The target is the bacterial small ribosomal subunit protein bS20.

Target sequence: MPHHKSAEKRVKTNEQRRQRNVAAKSRLRHALKTVRGATTRAQAEAAYREAVSVLDRTASKGIIKRETADRHKARLALFCQKLPS

Starting nanobody, numbered sequentially like the target: QVQLQESGGGLVQAGGSLRLSCAASGRPLSDLIIAWFRQTPGKEREFVAAIDAKFGLTLYADSVKGRLTISRGNAKNTVSLQMNVLKPDDTAVYYCAAEDPDDILDEAYWGQGTQVTVSS

All structures and effects on binding here are computed estimates, presumably reasonable, and none has been measured.

The first round changes E99Q in the binder's CDR3, and the predicted effect is neutral. E99 lies against target R71 and R75 and forms salt bridges with both. Glutamine gives up the charge but still touches both and hydrogen-bonds to R71, which may compensate. The starting design remains the incumbent.

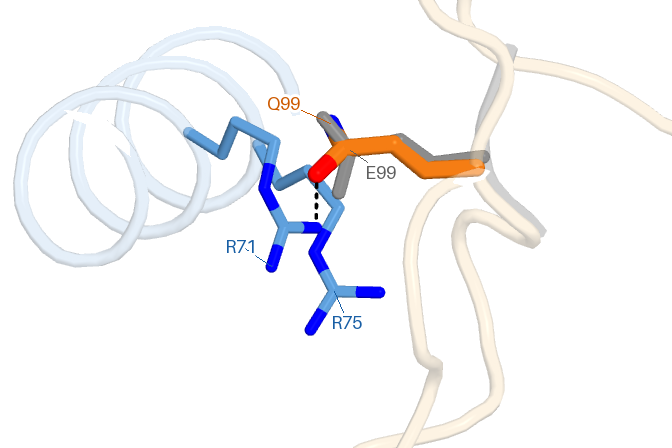
E99Q beside target R71 and R75, with the old side chain gray, the new one orange and target residues blue. Only one of the repeated predictions is pictured each time, with dashes for its possible hydrogen bonds; the text counts only contacts that most of the models share.

A108D, also in CDR3, is predicted to be very harmful. The alanine rests against target R71, where an acid might seem a natural partner, but the variant cannot be placed on the target with confidence. Perhaps the site has no room for a larger, charged group. A108 stays.

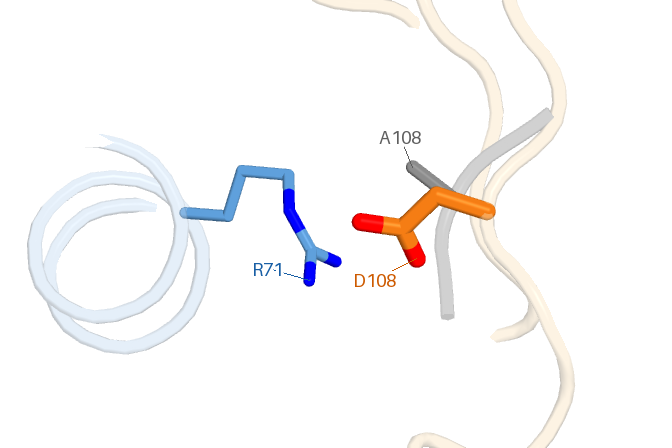
A108D near target R71, with the variant laid onto the earlier design's pose.

With L105A in CDR3, the modelled interaction gets stronger. The leucine only grazes target R75, whereas the alanine hydrogen-bonds to it through its backbone. Binder D102 also gains a salt bridge with target R36, and binder D106 meets target T68, although framework contacts with target R66 and E67 are lost. Removing bulk probably lets the loop settle differently. This design becomes the incumbent.

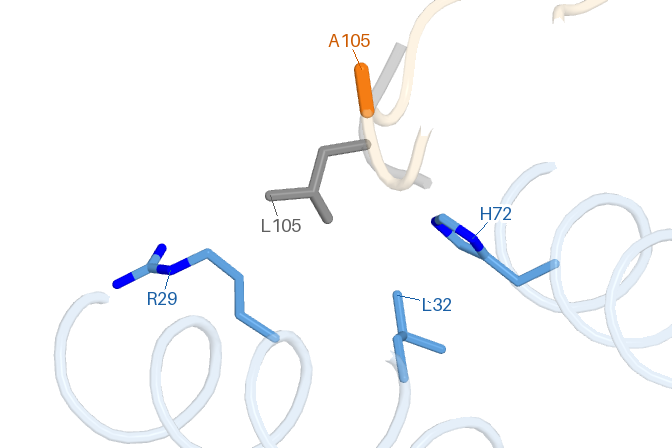
L105A with target R29, L32 and H72.

The next round adds D103S in the same loop and yields a better predicted binder. Both residues bond to target R75 through their backbone, so the visible difference lies nearby. Binder D106 trades its hydrogen bonds with target R71 and H72 for a salt bridge with R71 and a hydrogen bond to T68. A small, neutral serine may help this acidic loop arrange itself. The incumbent now carries L105A and D103S.

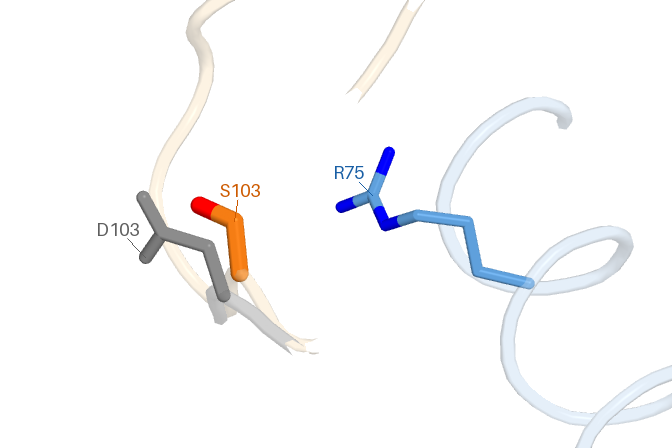
D103S beside target R75.

T58G, in CDR2, ranks far lower. The backbone of T58 hydrogen-bonds to target Q81, while glycine merely brushes target L78 and Q81. Glycine has the same backbone bonding groups, so its extra flexibility is a likely reason the bond disappears. Threonine is retained.

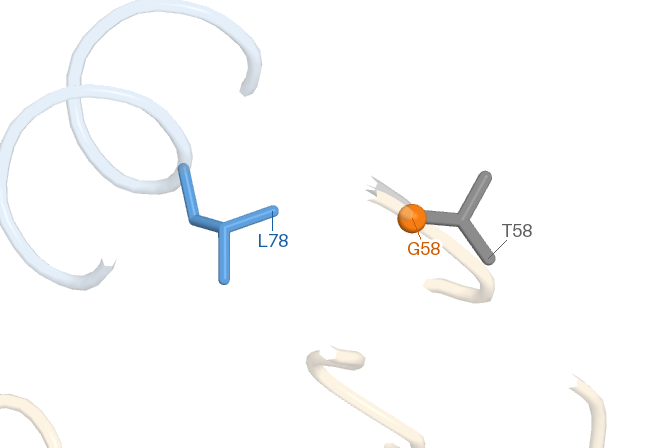
T58G near target L78.

The CDR3 change D102N is predicted to be harmless. It replaces a salt bridge to target R36 with only faint contact, suggesting that this charge pair contributes little. With nothing gained, the incumbent keeps D102.

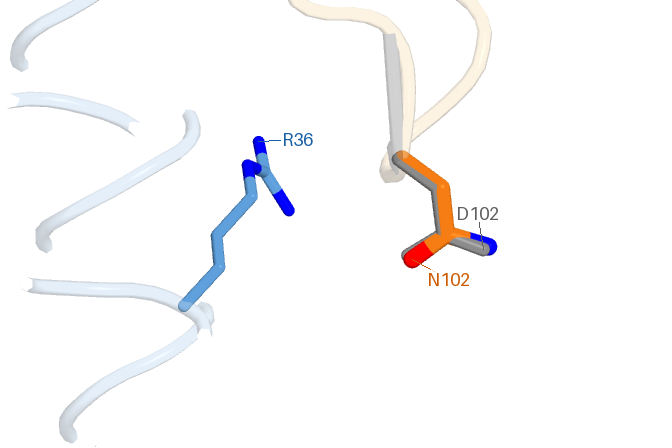
D102N beside target R36.

F55P, in CDR2, makes a much poorer predicted binder. Proline touches target K82 just as phenylalanine does, but binder T58 loses its backbone bond to target Q81, binder I33 leaves target L78, and binder D106 loses its bond to target T68. A few new contacts do not offset this. Proline's constrained backbone may distort CDR2, and the change is dropped.

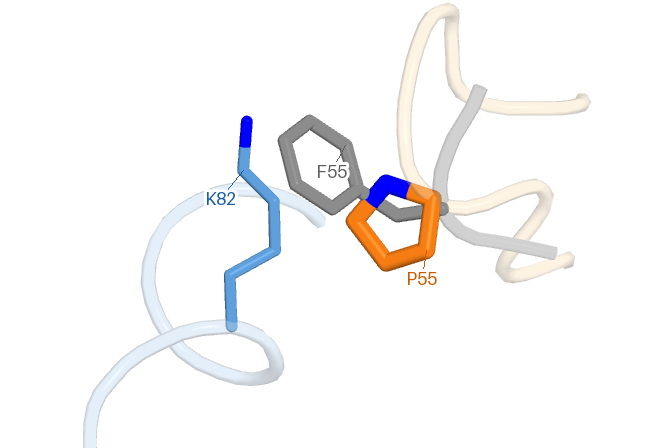
F55P beside target K82.

After I104L in CDR3, the design ranks about level with the incumbent. Isoleucine sits against target R29, L32 and K33, and leucine keeps the contacts with L32 and K33. This patch, formed by a leucine and long basic side chains, seems to accept either greasy shape. I104 remains.

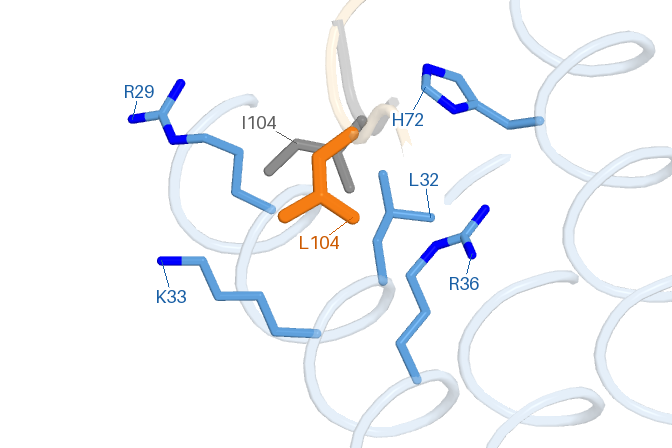
I104L among target R29, L32, K33, R36 and H72.

The modelled interaction gets much weaker with D52T in CDR2. In the incumbent, D52 forms a salt bridge with target K82; with threonine, the prediction finds no reliable binding arrangement. The lost charge may matter, but so may the aspartate's role in shaping its loop. D52 is kept.

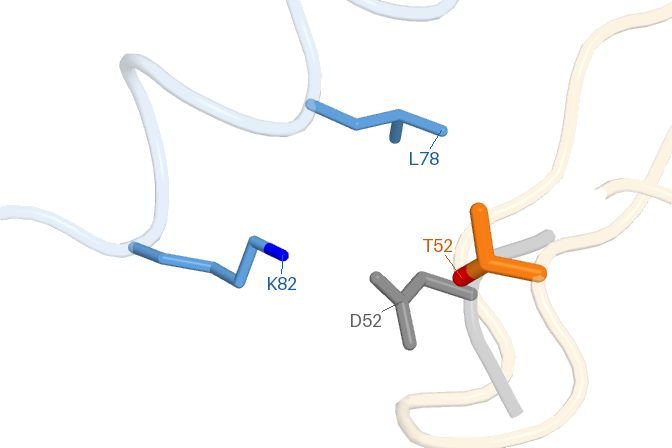
D52T near target L78 and K82.

E99Q returns, now alongside L105A and D103S, and is predicted to bind worse. Glutamine again touches target R71 and R75 without the salt bridges, but this time makes no hydrogen bond to R71. Binder D52 also loses its bridge to target K82. A change tolerated in one background can thus be costly in another, and E99 stays.

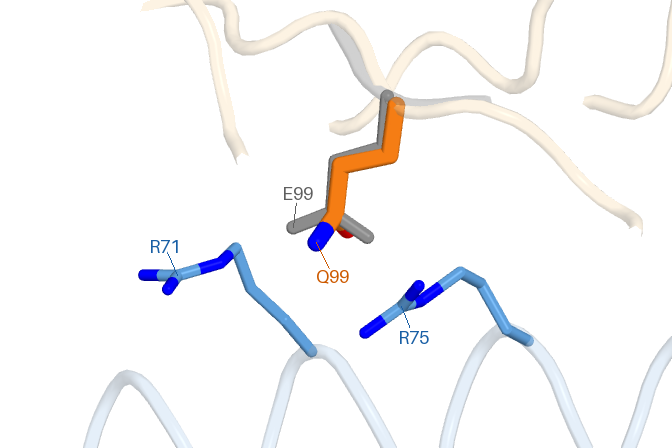
E99Q beside target R71 and R75.

P101R, in CDR3, is predicted to be helpful. Arginine preserves the backbone hydrogen bond to target R36. Binder D100 gains a backbone bond to target R75, and binder L59 reaches target L78. There are apparent costs: the new positive charge lies near target K82, and the D52 bridge to K82 disappears, as does the D106 bond to target T68. Arginine may support a loop shape that outweighs these losses. The change joins the incumbent.

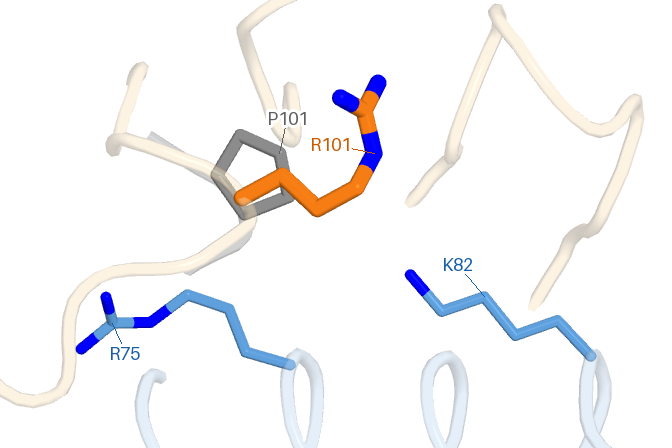
P101R with target R75 and K82.

S103E ranks lower than this incumbent. Glutamate keeps the backbone bond to target R75, but the surrounding loop rearranges: the backbone bond to target R36 passes from binder R101 to D102, and binder I104 loses contact with target R29 and K33. As with the original aspartate, an acid here seems less suitable than serine, despite the basic target surface. Serine stays.

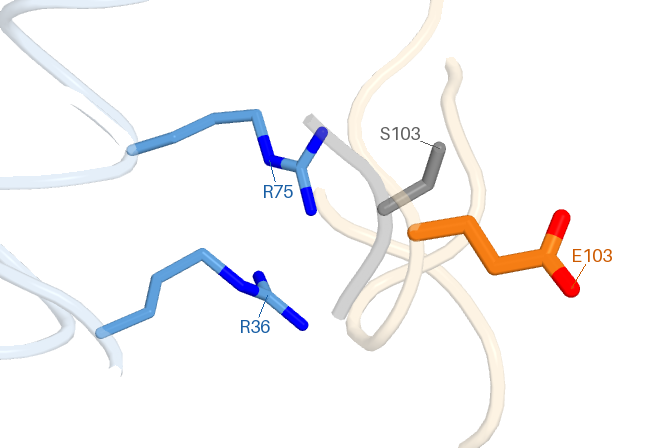
S103E with target R36 and R75.

Another round at this position, S103V, also gives a poorer predicted binder and is set aside. Valine scarcely reaches target R75, and the backbone bonds to it from binder positions 103 and 105 are lost, although binder R101 gains one. Binder I104 again leaves target R29 and K33. Since valine is uncharged, the variants together suggest that position 103 favors a side chain that is small and polar as well as neutral.

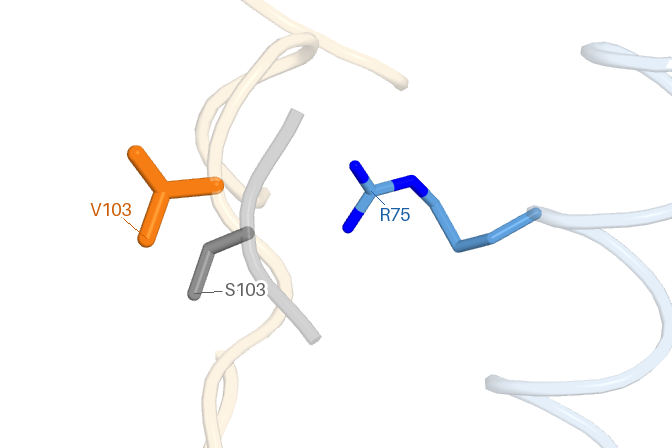
S103V beside target R75.

R101Q is predicted to bind much worse. Glutamine removes the like-charge pairing with target K82, but loses the backbone bond to target R36 and only skims both residues. The D100 bond to target R75, the L59 contact with target L78 and the D106 bridge to target R71 go too, while some framework contacts return. The benefit of P101R therefore seems to depend on arginine itself, beyond simply removing proline. R101 is retained.

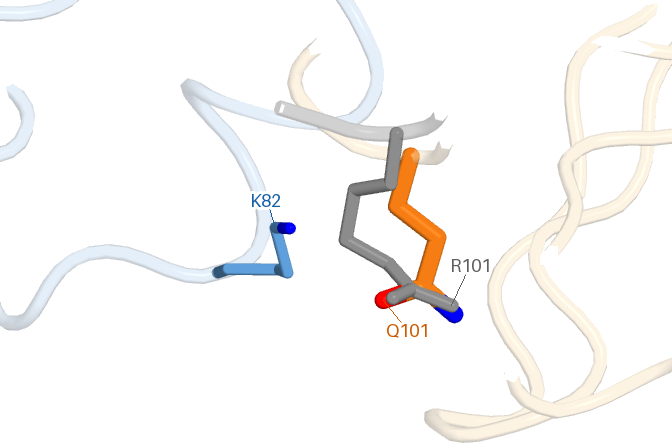
R101Q near target K82.

With F55E in CDR2, the modelled interaction is essentially unchanged. Glutamate leans against target K82 as phenylalanine does, without forming a salt bridge, and binder F47 regains contact with target D70. The aromatic ring appears dispensable, which supports a backbone explanation for the earlier proline result. The incumbent keeps F55.

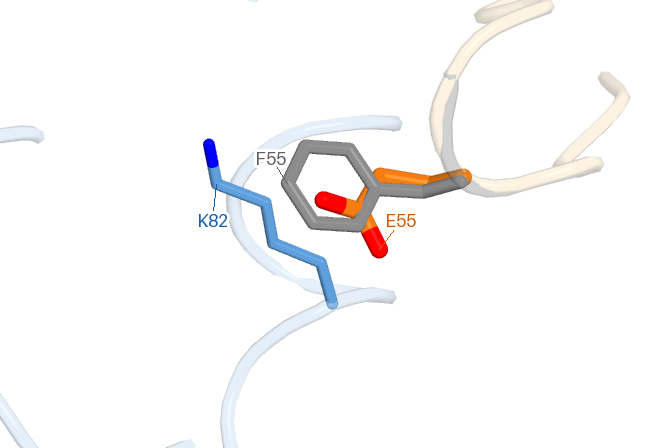
F55E beside target K82.

A105L restores the original leucine in CDR3 and is predicted to be harmful. Leucine reaches target L28, R29 and L32 but gives up alanine's backbone bond to target R75. Other loop residues gain backbone bonds, yet binder D106 loses target T68 and its salt bridge with R71, and binder I33 loses target L78. The added hydrophobic contact apparently comes at the expense of the loop's fit, so alanine stays.

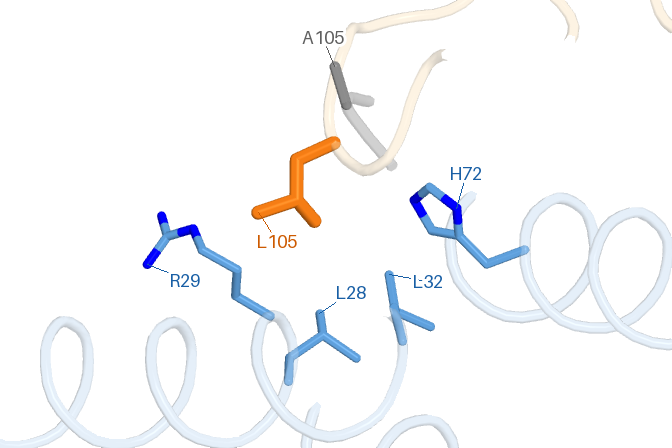
A105L with target L28, R29, L32 and H72.

The best design combines P101R, D103S and L105A. It ranks far higher than the starting nanobody, and its interface is predicted with confidence.

Final sequence: QVQLQESGGGLVQAGGSLRLSCAASGRPLSDLIIAWFRQTPGKEREFVAAIDAKFGLTLYADSVKGRLTISRGNAKNTVSLQMNVLKPDDTAVYYCAAEDRDSIADEAYWGQGTQVTVSS

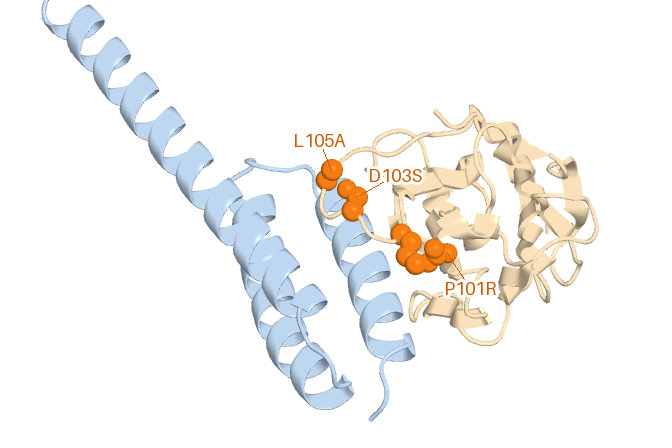
The final complex, with the target pale blue, the binder pale orange and side chains that differ from the start as orange spheres.

The predictions favor a binder whose CDR3 fits closely around the target's helical arginines. Target R71 and R75 pair with binder E99, and R71 also with D106, so acids suit those positions. Backbone bonds run from binder positions 100, 103 and 105 to target R75, and from 101 to target R36. This arrangement does best with arginine at 101, a small polar serine at 103 and small alanines at 105 and 108. Binder position 104 accepts isoleucine or leucine against target L32 and K33.

Hydrophobic binder residues supply much of the remaining contact: F37 and W110 near target E67 and R71, and I33, F47, L57 and L59 along the helix from target A74 to K82. In CDR2, the predictions favor keeping D52 and T58, whose backbone bonds to target Q81. They argue against proline at 55, glycine at 58, threonine at 52, glutamine at 99 or 101, and bulkier residues at 103 or 105. They also warn against adding acids merely because the target is basic: those tried at binder positions 55, 103 and 108 bring no predicted gain, and the latter two do harm.